The target was a leucine-rich repeat protein from Prevotella histicola, or possibly one domain of it: MSNLEEVWIPSTVKGCGRRMFLGCENLKNVIMLGDTPIGDDTLFNKDTAMRIPTKLCIYVPDKALNTYKKTWMNYKYVDRVHPMSEYHS

The starting binder was an antibody Fv with these heavy and light variable domains: VH: EVQLQQSGAEIVRSGASVKLSCAASGFTVNDLEIHWVKQRPEQGLEWIGWIIQFVDNTAYAPKFQGKATMTADTSSNTAYLQLSRLTSEDTAVYFCNGYPAFSVDYDIQYWGQGTTLTVSS VL: DVLMTQTPLSLPVSLGDQASISCRSSQSLLKSSGNIYLEWYLQKPGQSPKLLIYKASNRASGVPDRFSGSGSGTDFTLKISRVEAEDLGVYYCFQDLGEYSTFGGGTKLEIK

This is the structural model for those sequences.
């Protein structure tokens, strides 16, 4: 599997396959550059048991924060969403 | 136009290793989810595994764990399947099959033409 | 592992007949999202497999509407309403549920 800890998702990305992050147990930072939320409740699953990475934080454009939280409100990872201005490299 | 071009037929001695290639054009291999599929003569399809180079992530069918190693090289835009400790059971056609990793359209996929591997004694 | 069982192994038909191919999985392919991770492929001799159906019932681009997929949970069916010569070959179901994927054993559609 992968030791990936951080990934940047370009604003041109309109979807991700559900396997993109499968097995990425150490994923900490996902930086979403687009204003439009993508994916469903499986997007950040680290395994087939539908669990998400323990330390996962998802950073979204400040102006899109409410859109992301509303679109993802029924997904387990919604509580991991933060404004981009809080991201520290 | 996206294409996956596989390397030519191989004849390799039992016990050796071989590295089969799947060269992408029209798309960067880094942005593909690439599957490998085995088909023995007159037999069905067997799934080997997938690789997503963008996140350096792989999965292997249990049968191929320790037999197969999938890699990808962004500079040559090519995915590879390495098979170790070859036996007659490895004689087969091997296909690569690619999906755009950043698409939700499950019907968009590309197939290589297959590479015939013959393992000689 | 998710086992995929196809029946029949061989299906002889006359051109113009309806054909029906069955696939059964050892566990449900339905996720809580509502998606069903079952695909159908056709492989003609000397060719790579070609996707016919994805998500159990959606025809891939360019696939004629005489092909239809249906099914729930563990039982799936591919139907061809009027078999044409170009439809002959081996059909495979394929589960794409999670980390590991599995092909069914195949069904050869051939002229009787």
């Amino acid at each position: 599997m992968s030791n990936l800890e951080e990934v940047w998702i370009p604003s041109t990305v309109k979807g991700c396959g559900r396997r993109m992050f499968l097995g990425c147990e150490n994923l900490k930072n996902v930086i979403m550059l687009g204003d439009t939320p993508i994916g469903d409740d499986t997007l950040f699953n680290k395994d087939t048991a539908m669990r998400i990475p323990t330390k996962l934080c998802i950073y979204v454009p400040d102006k899109a924060l409410n859109t992301y939280k509303k679109t993802w409100m029924n997904y387990k990872y919604v509580d991991r969403v933060h404004p981009m201005s809080e991201y520290h490299s | 136009e996206v294409q996956l071009q596989q390397s030519g037929a191989e004849i390799v001695r039992s016990g050796a290793s071989v590295k089969l290639s799947c060269a992408a054009s029209g798309f960067t291999v880094n942005d593909l989810e690439i599957h490998w599929v085995k088909q023995r003569p007159e037999q069905g399809l067997e799934w080997i595994g997938w690789i997503i180079q963008f996140v350096d992530n792989t999965a292997y069918a249990p049968k191929f764990q320790g037999k197969a190693t999938m890699t990808a090289d962004t500079s040559s835009n090519t995915a590879y399947l390495q098979l170790s400790r070859l036996t007659s059971e490895d004689t087969a056609v091997y296909f690569c099959n690619g999906y755009p990793a950043f698409s939700v359209d499950y019907d968009i996929q590309y197939w290589g033409q297959g590479t015939t591997l013959t393992v000689s004694s | 592992d998710v086992l995929m069982t196809q029946t029949p192994l061989s299906l002889p038909v006359s051109l113009g007949d309806q054909a029906s191919i069955s696939c059964r999985s050892s566990q449900s392919l339905l996720k809580s999202s509502g998606n069903i991770y079952l695909e159908w492929y056709l492989q003609k001799p000397g060719q790579s497999p070609k996707l016919l159906i994805y998500k159990a019932s959606n025809r891939a681009s360019g696939v004629p509407d005489r092909f239809s997929g249906s099914g729930s949970g563990t039982d799936f069916t591919l139907k061809i309403s009027r078999v044409e010569a170009e439809d002959l070959g081996v059909y495979y179901c394929f589960q794409d549920l999670g980390e590991y994927s599995t092909f069914g054993g195949g069904t050869k559609l051939e002229i009787k």

Heavy and light chain residues carry the prefixes H: and L:, target residues carry none, and numbering is sequential along each chain. Every structure and outcome here was computed, and none has been checked by experiment.

The site was almost all loops, centered on the stretch from V13 to C24. At the start, H:E33 formed a salt bridge with R19, and L:D96 paired with both R18 and R19. H:I52, H:V55 and H:F102 gathered around M20, while H:F54 leaned on the strand residue V7. Each step was compared with the parent sequence, meaning the best design up to that point.

In the first step, H:T58P + H:F102W + L:Y37F was predicted to destabilize the complex severely. No reliable pose emerged, so the new contacts were unknown. H:F102 had rested against V13, C16 and M20, where tryptophan may have been too large. Proline could also have strained CDR-H2, and L:Y37, which lay against R18, gave up its hydroxyl.

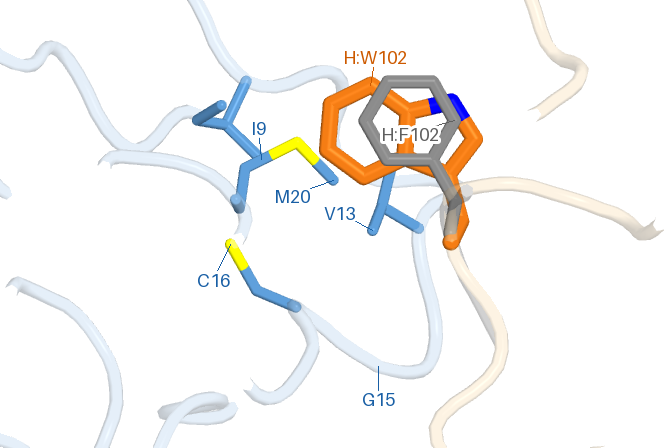
H:F102W near V13, C16 and M20, with the old side chain in gray, the new one in orange and target residues in blue. Here and below, any dashes link polar atoms that lie close in one sampled model; the description keeps to bonds found in a majority of the models.

With H:N57T + H:S103G + L:D96Y, predicted affinity fell steeply, again without a trustworthy pose. H:N57 had touched S2 and hydrogen bonded to the L22 backbone, which the shorter threonine might not reach. Tyrosine removed the charge that L:D96 offered the two arginines, while H:S103 had only skimmed G15 through G17.

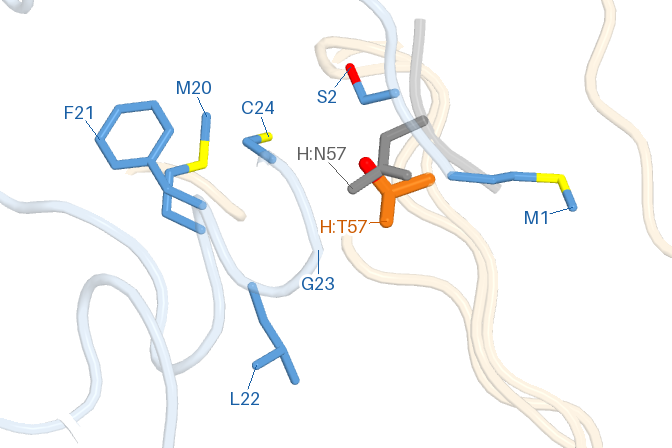
H:N57T with S2, L22 and G23.

L:K31R + L:D96S + L:L97I left predicted binding essentially unchanged, and the parent sequence stayed. L:R31 grazed T48 and M50 as the lysine had. Serine gave up the salt bridges but made backbone hydrogen bonds to R18 and R19, and L:I97 lost its bond to R18. New bonds from H:N57 to the M20 backbone and from L:S32 to D41 may have compensated. The acid at L:96 seemed dispensable in this combination.

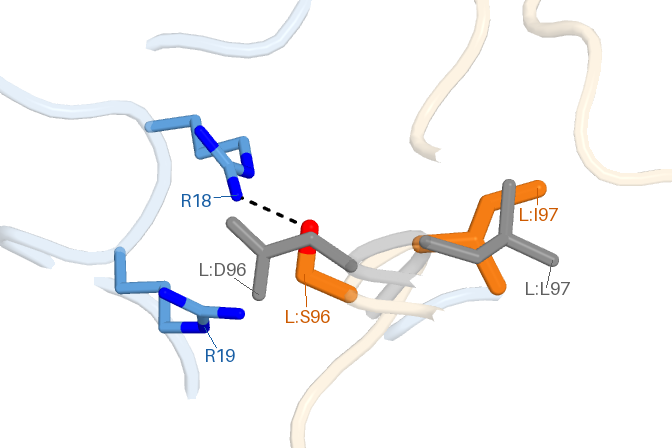
L:D96S and L:L97I beside R18 and R19.

Next, H:H35M + H:N57T + L:G98Y was predicted to diminish binding. The pose shifted: L:G98 had hydrogen bonded to R19 through its backbone, whereas the tyrosine engaged K46 and D47. H:T57 lost the bond to L22, H:M35 no longer brushed R19, and L:Y37 let go of R18. A ring in place of glycine may have displaced CDR-L3 from the arginines.

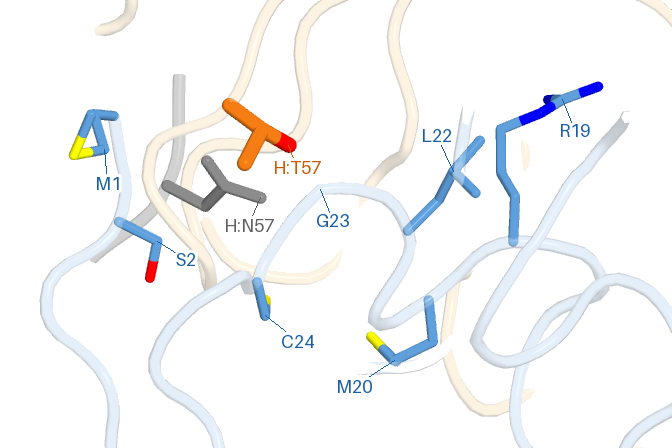
H:N57T among S2, M20, L22 and G23.

H:D56N + H:N57L + L:S33N sharply lowered predicted affinity and left the placement of the antibody uncertain. H:D56 had been at the fringe near M1 and S2, and L:S33 just within reach of D41. The clearest chemical loss was at H:57, since leucine resembles asparagine in size but has no side-chain group to bond with the L22 backbone.

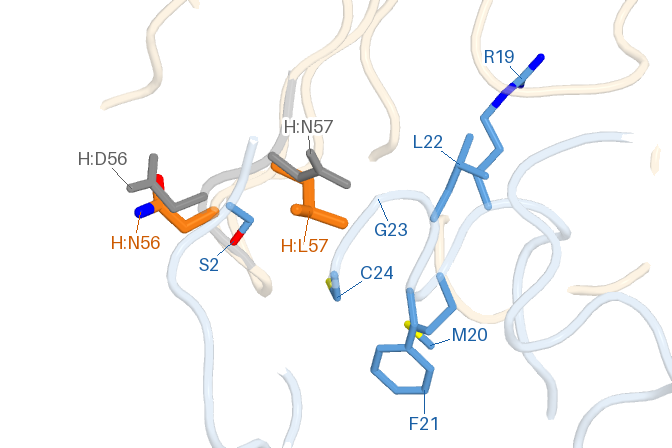
H:N57L and H:D56N near S2, L22 and G23.

A large drop in predicted binding followed H:N57A + L:Y37M + L:G98K, with no dependable structure to inspect. Alanine removed the amide that had reached L22, and methionine replaced the ring against R18. Lysine put a positive charge where the glycine had bonded to R19, which could have been repulsive.

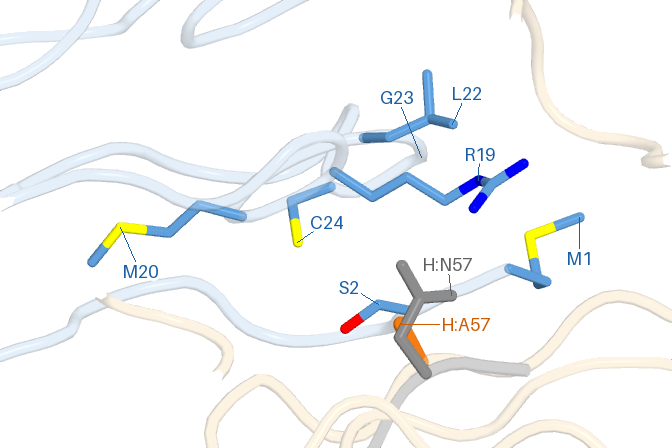
H:N57A alongside S2, L22 and G23.

H:V55F + H:S103T + L:K31Y was predicted to destabilize the complex greatly, and the model settled on no pose. H:V55 had fitted against L4 and M20 while its backbone bonded to S2, so a phenyl ring may have crowded that spot. The other two positions had made only glancing contacts.

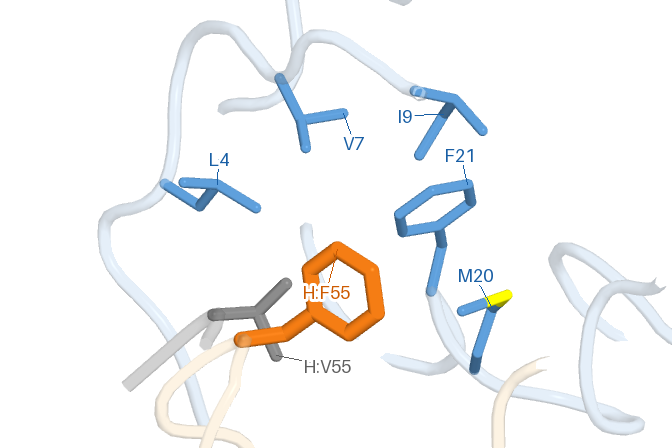
H:V55F with L4, V7, M20 and F21.

Predicted affinity fell with H:A101M + L:Y37G + L:D96V. Methionine kept the alanine's backbone bond to G17 and added contact with M20. However, glycine removed the ring against R18, and valine merely touched that arginine where aspartate had formed salt bridges. These light chain losses probably outweighed the gains, which included H:Y99 settling against R18.

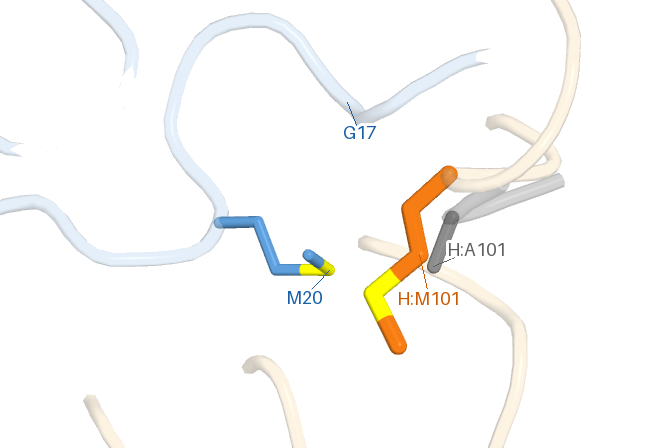
H:A101M next to G17 and M20.

H:D56G + H:N57D + H:A101L was predicted to diminish binding, and its pose was too uncertain to interpret. Aspartate has the shape of asparagine but cannot donate a hydrogen bond, which may have mattered at the L22 backbone. Glycine could have loosened CDR-H2, and whether leucine kept the bond to G17 was unknown.

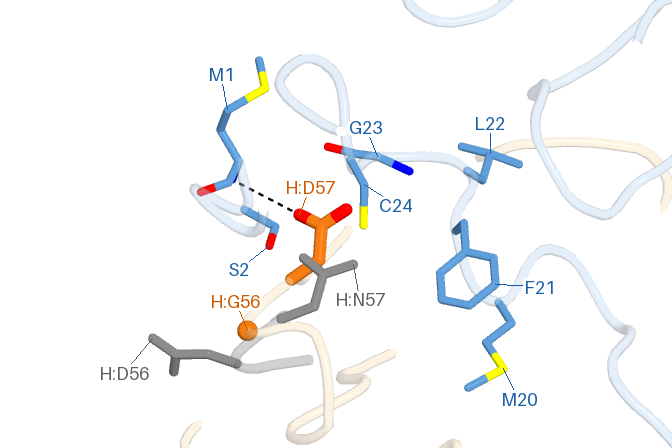
H:N57D and H:D56G near M1, S2 and L22.

For H:F54W + L:D96E + L:G98R, predicted affinity plunged and no credible pose was found. Tryptophan enlarged the ring that had rested on V7, and glutamate kept the charge facing R18 and R19 but lengthened its reach. Arginine, like the earlier lysine, brought bulk and a like charge to a position that had bonded to R19.

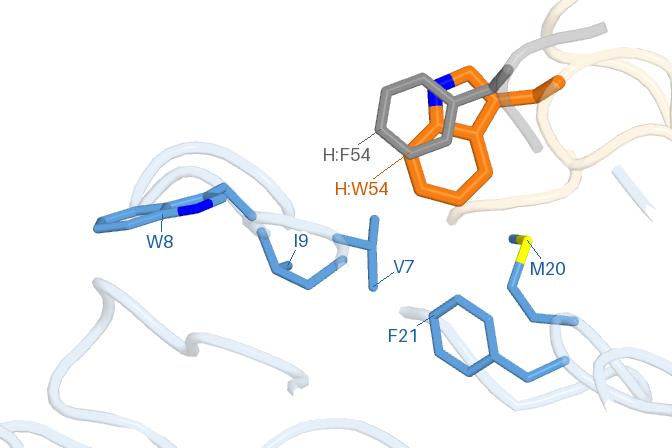
H:F54W with V7, W8, I9 and M20.

H:V55T + H:A101L + L:K31L was predicted to stabilize the complex and became the parent sequence. Threonine, similar in shape to valine, kept the backbone bond to S2 and the contact with L4, and traded M20 for F21 and C24. H:L101 preserved the bond to G17 while reaching M20, a natural partner for a nonpolar side chain. L:L31 settled against D47.

The surroundings changed too. R18 lost its contact with L:Y37 and its backbone bond with L:D96 but gained H:E33 and H:Y99, while H:Y106 bonded to D40. No single substitution could take the credit, particularly as H:A101L had also appeared in a losing combination.

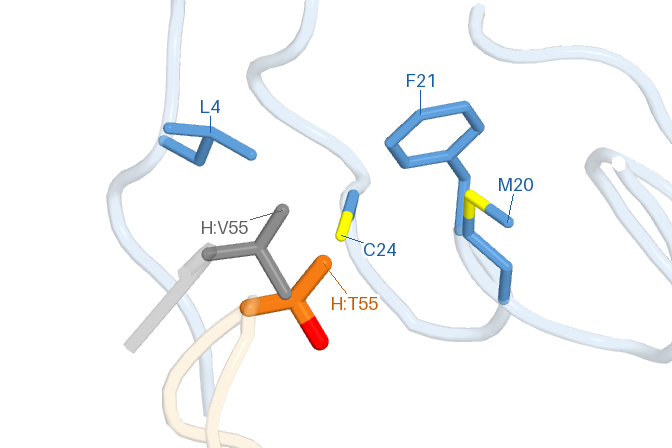
H:V55T among L4, M20, F21 and C24.

On this new parent sequence, L:S28P + L:L31I + L:N35Y lowered predicted affinity. Position L:28 stayed clear of the target, and isoleucine touched T42 instead of D47. L:N35 had been hydrogen bonded to D41, but tyrosine only brushed R18. L:Y37 also lost a bond to D41, and H:E33 its salt bridge with R18, suggesting that the polar network had been disturbed.

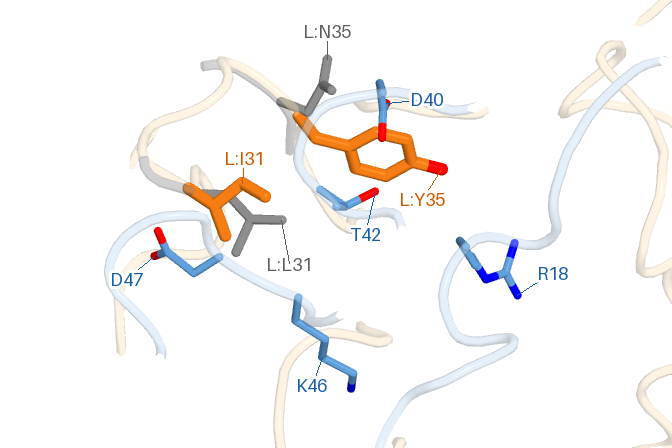
L:L31I and L:N35Y near R18, T42 and D47, with the old binder overlaid on the new pose.

H:L101I + L:S28M + L:L31S was predicted to destabilize the complex. Isoleucine still touched M20 but lost the bond to G17, perhaps because branching next to the backbone altered the loop. Serine left D47 and only grazed K46, and L:M28 made no lasting contact. The bonds from H:Y106 to D40 and L:N35 to D41 vanished, although others formed to G15 and D41.

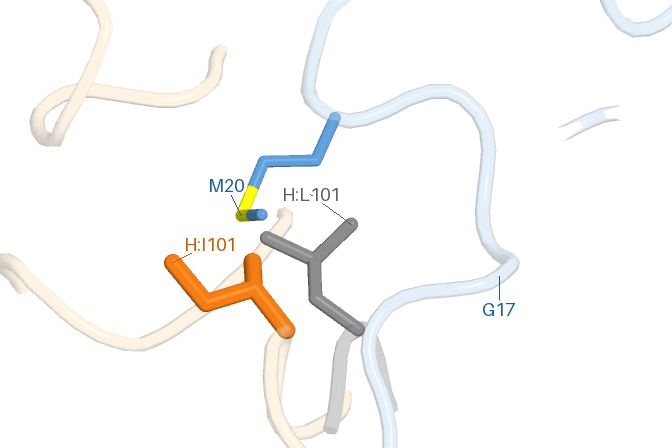
H:L101I with G17 and M20.

Predicted binding diminished drastically with H:W50F + H:T55W + L:L31D. H:F50 still lay against R19. H:W55 spread over L4, V7, I9, M20 and F21 and bonded to the M20 backbone, but the bond to S2 disappeared and H:L101 lost M20. Aspartate sat against T42 instead of D47, possibly repelled by the like charge. The broad reach of the tryptophan may have come at its neighbors' expense.

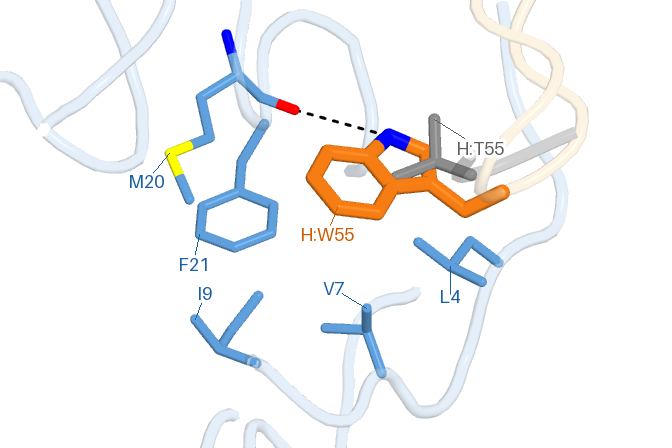
H:T55W near L4, V7, I9, M20 and F21, with the old binder overlaid on the new pose.

H:Y99V + L:S33R + L:E99I brought a fall in predicted affinity. Arginine turned the serine's hydrogen bond with D41 into a salt bridge, and isoleucine gained contact with L22 and M50. Yet valine hardly reached R18, where the tyrosine had rested, and both the H:E33 bridge to R18 and the L:N35 bond to D41 were lost. The new charge pair apparently could not make up for this.

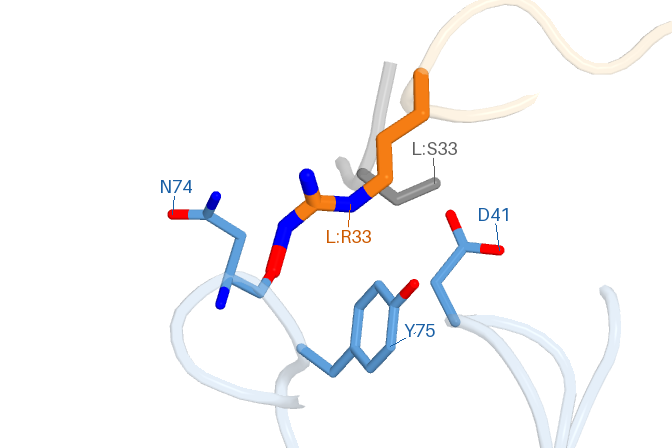
L:S33R beside D41, N74 and Y75.

The combination H:N30S + H:N57R + H:V104I was predicted to weaken binding greatly. H:30 was out of contact before and after, and isoleucine slipped from K14 to a faint touch on G15. H:R57 lay against G23 without the bond to L22, and nearby H:T55 lost its bond to S2. Arginine can donate hydrogen bonds, but it was probably too long to do so here.

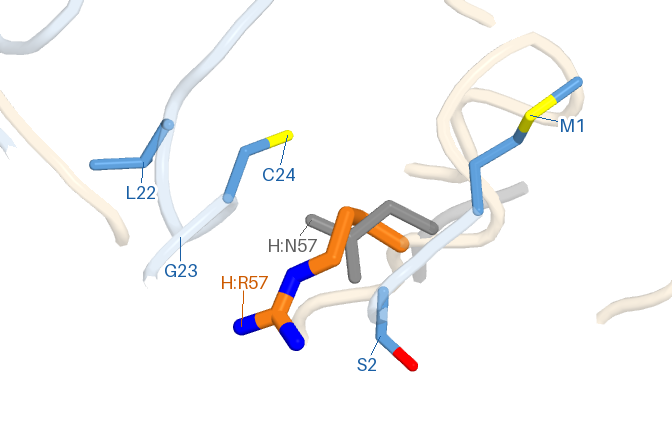
H:N57R with S2, L22 and G23.

H:S103T + H:V104G + L:S33T was predicted to boost binding and took over as the parent sequence. Both heavy chain positions ended up only skimming K14 and G15, with glycine giving up the firmer contact of valine on K14. L:T33 kept the hydrogen bond to D41 and also reached N74 and Y75. Its extra methyl group offered the most visible explanation, though the substitution was never tested alone.

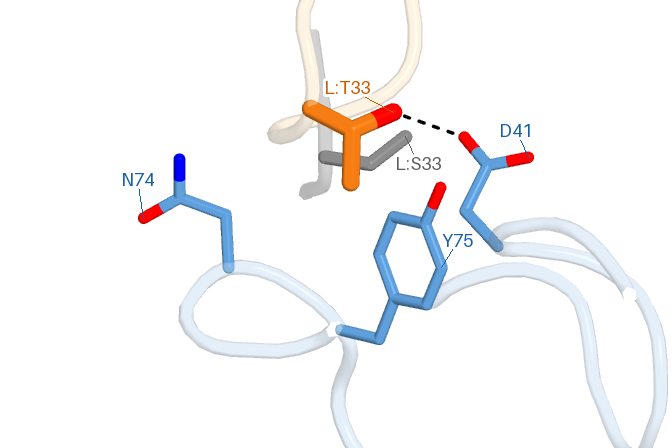
L:S33T with D41, N74 and Y75.

With H:D56A + H:F102Y + L:N35Q, predicted affinity dropped heavily. Alanine remained peripheral near M1. Tyrosine kept V13 and M20 and gained a backbone bond to G15, while the longer glutamine touched D41 without hydrogen bonding to it. H:I52 lost M20, H:T55 lost F21, and H:N57 lost a bond to G23. The added hydroxyl may have unsettled the nonpolar cluster, but these changes only partly explained so large a fall.

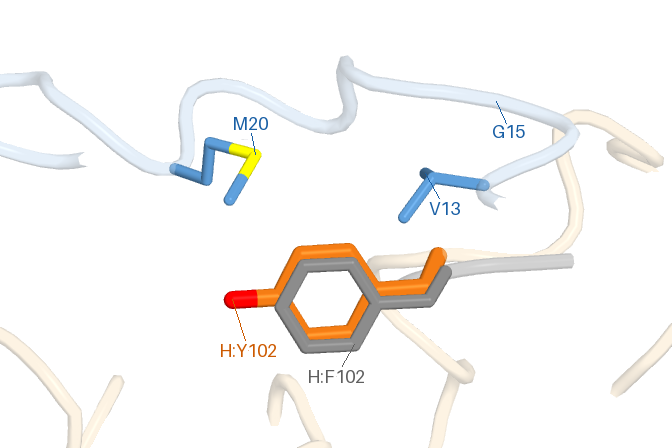
H:F102Y near V13, G15 and M20.

The best design overall carried H:V55T + H:S103T + H:V104G + H:A101L + L:K31L + L:S33T. It was predicted to bind far better than the start, with moderate confidence in the modelled interface.

Its sequence was: VH: EVQLQQSGAEIVRSGASVKLSCAASGFTVNDLEIHWVKQRPEQGLEWIGWIIQFTDNTAYAPKFQGKATMTADTSSNTAYLQLSRLTSEDTAVYFCNGYPLFTGDYDIQYWGQGTTLTVSS VL: DVLMTQTPLSLPVSLGDQASISCRSSQSLLLSTGNIYLEWYLQKPGQSPKLLIYKASNRASGVPDRFSGSGSGTDFTLKISRVEAEDLGVYYCFQDLGEYSTFGGGTKLEIK

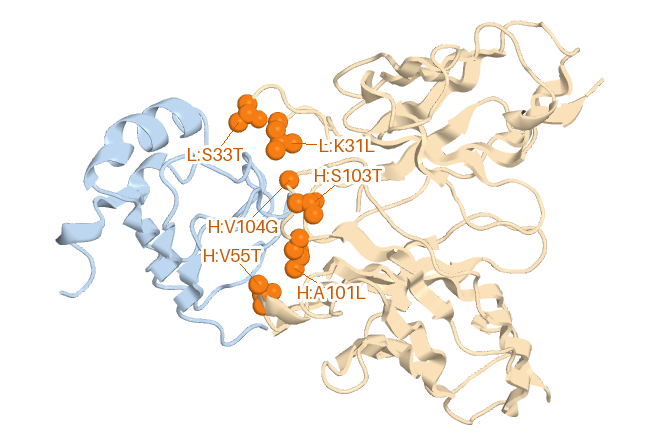
The final complex, with the target in pale blue, the binder in pale orange and side chains that differ from the start as orange spheres.

Since substitutions always came in groups, the preferences of this target are inferences. Around M20, the predictions favored nonpolar side chains of measured size: H:I52, phenylalanine at H:54 and H:102, and leucine at H:101 with its backbone bond to G17 intact. They also favored a compact threonine at H:55, bonded to S2 through its backbone, and asparagine at H:57 to meet the backbone of L22 and G23. Every design that replaced that asparagine lost predicted affinity.

For R18 and R19, the predictions favored acids backed by aromatic rings, with H:E33, L:E39 and L:D96 supplying charge and H:W50 and H:Y99 supplying flat surfaces, although serine at L:96 was tolerated in one combination. For D40, D41 and D47, they favored neutral hydrogen bond donors at H:Y106, L:S32, L:T33, L:N35 and L:Y37, with leucine alongside at L:31. They argued against aromatic rings at H:55, larger rings at H:54 or H:102, bulky or positive side chains in place of L:G98, and replacements for L:N35 that give up its bond to D41.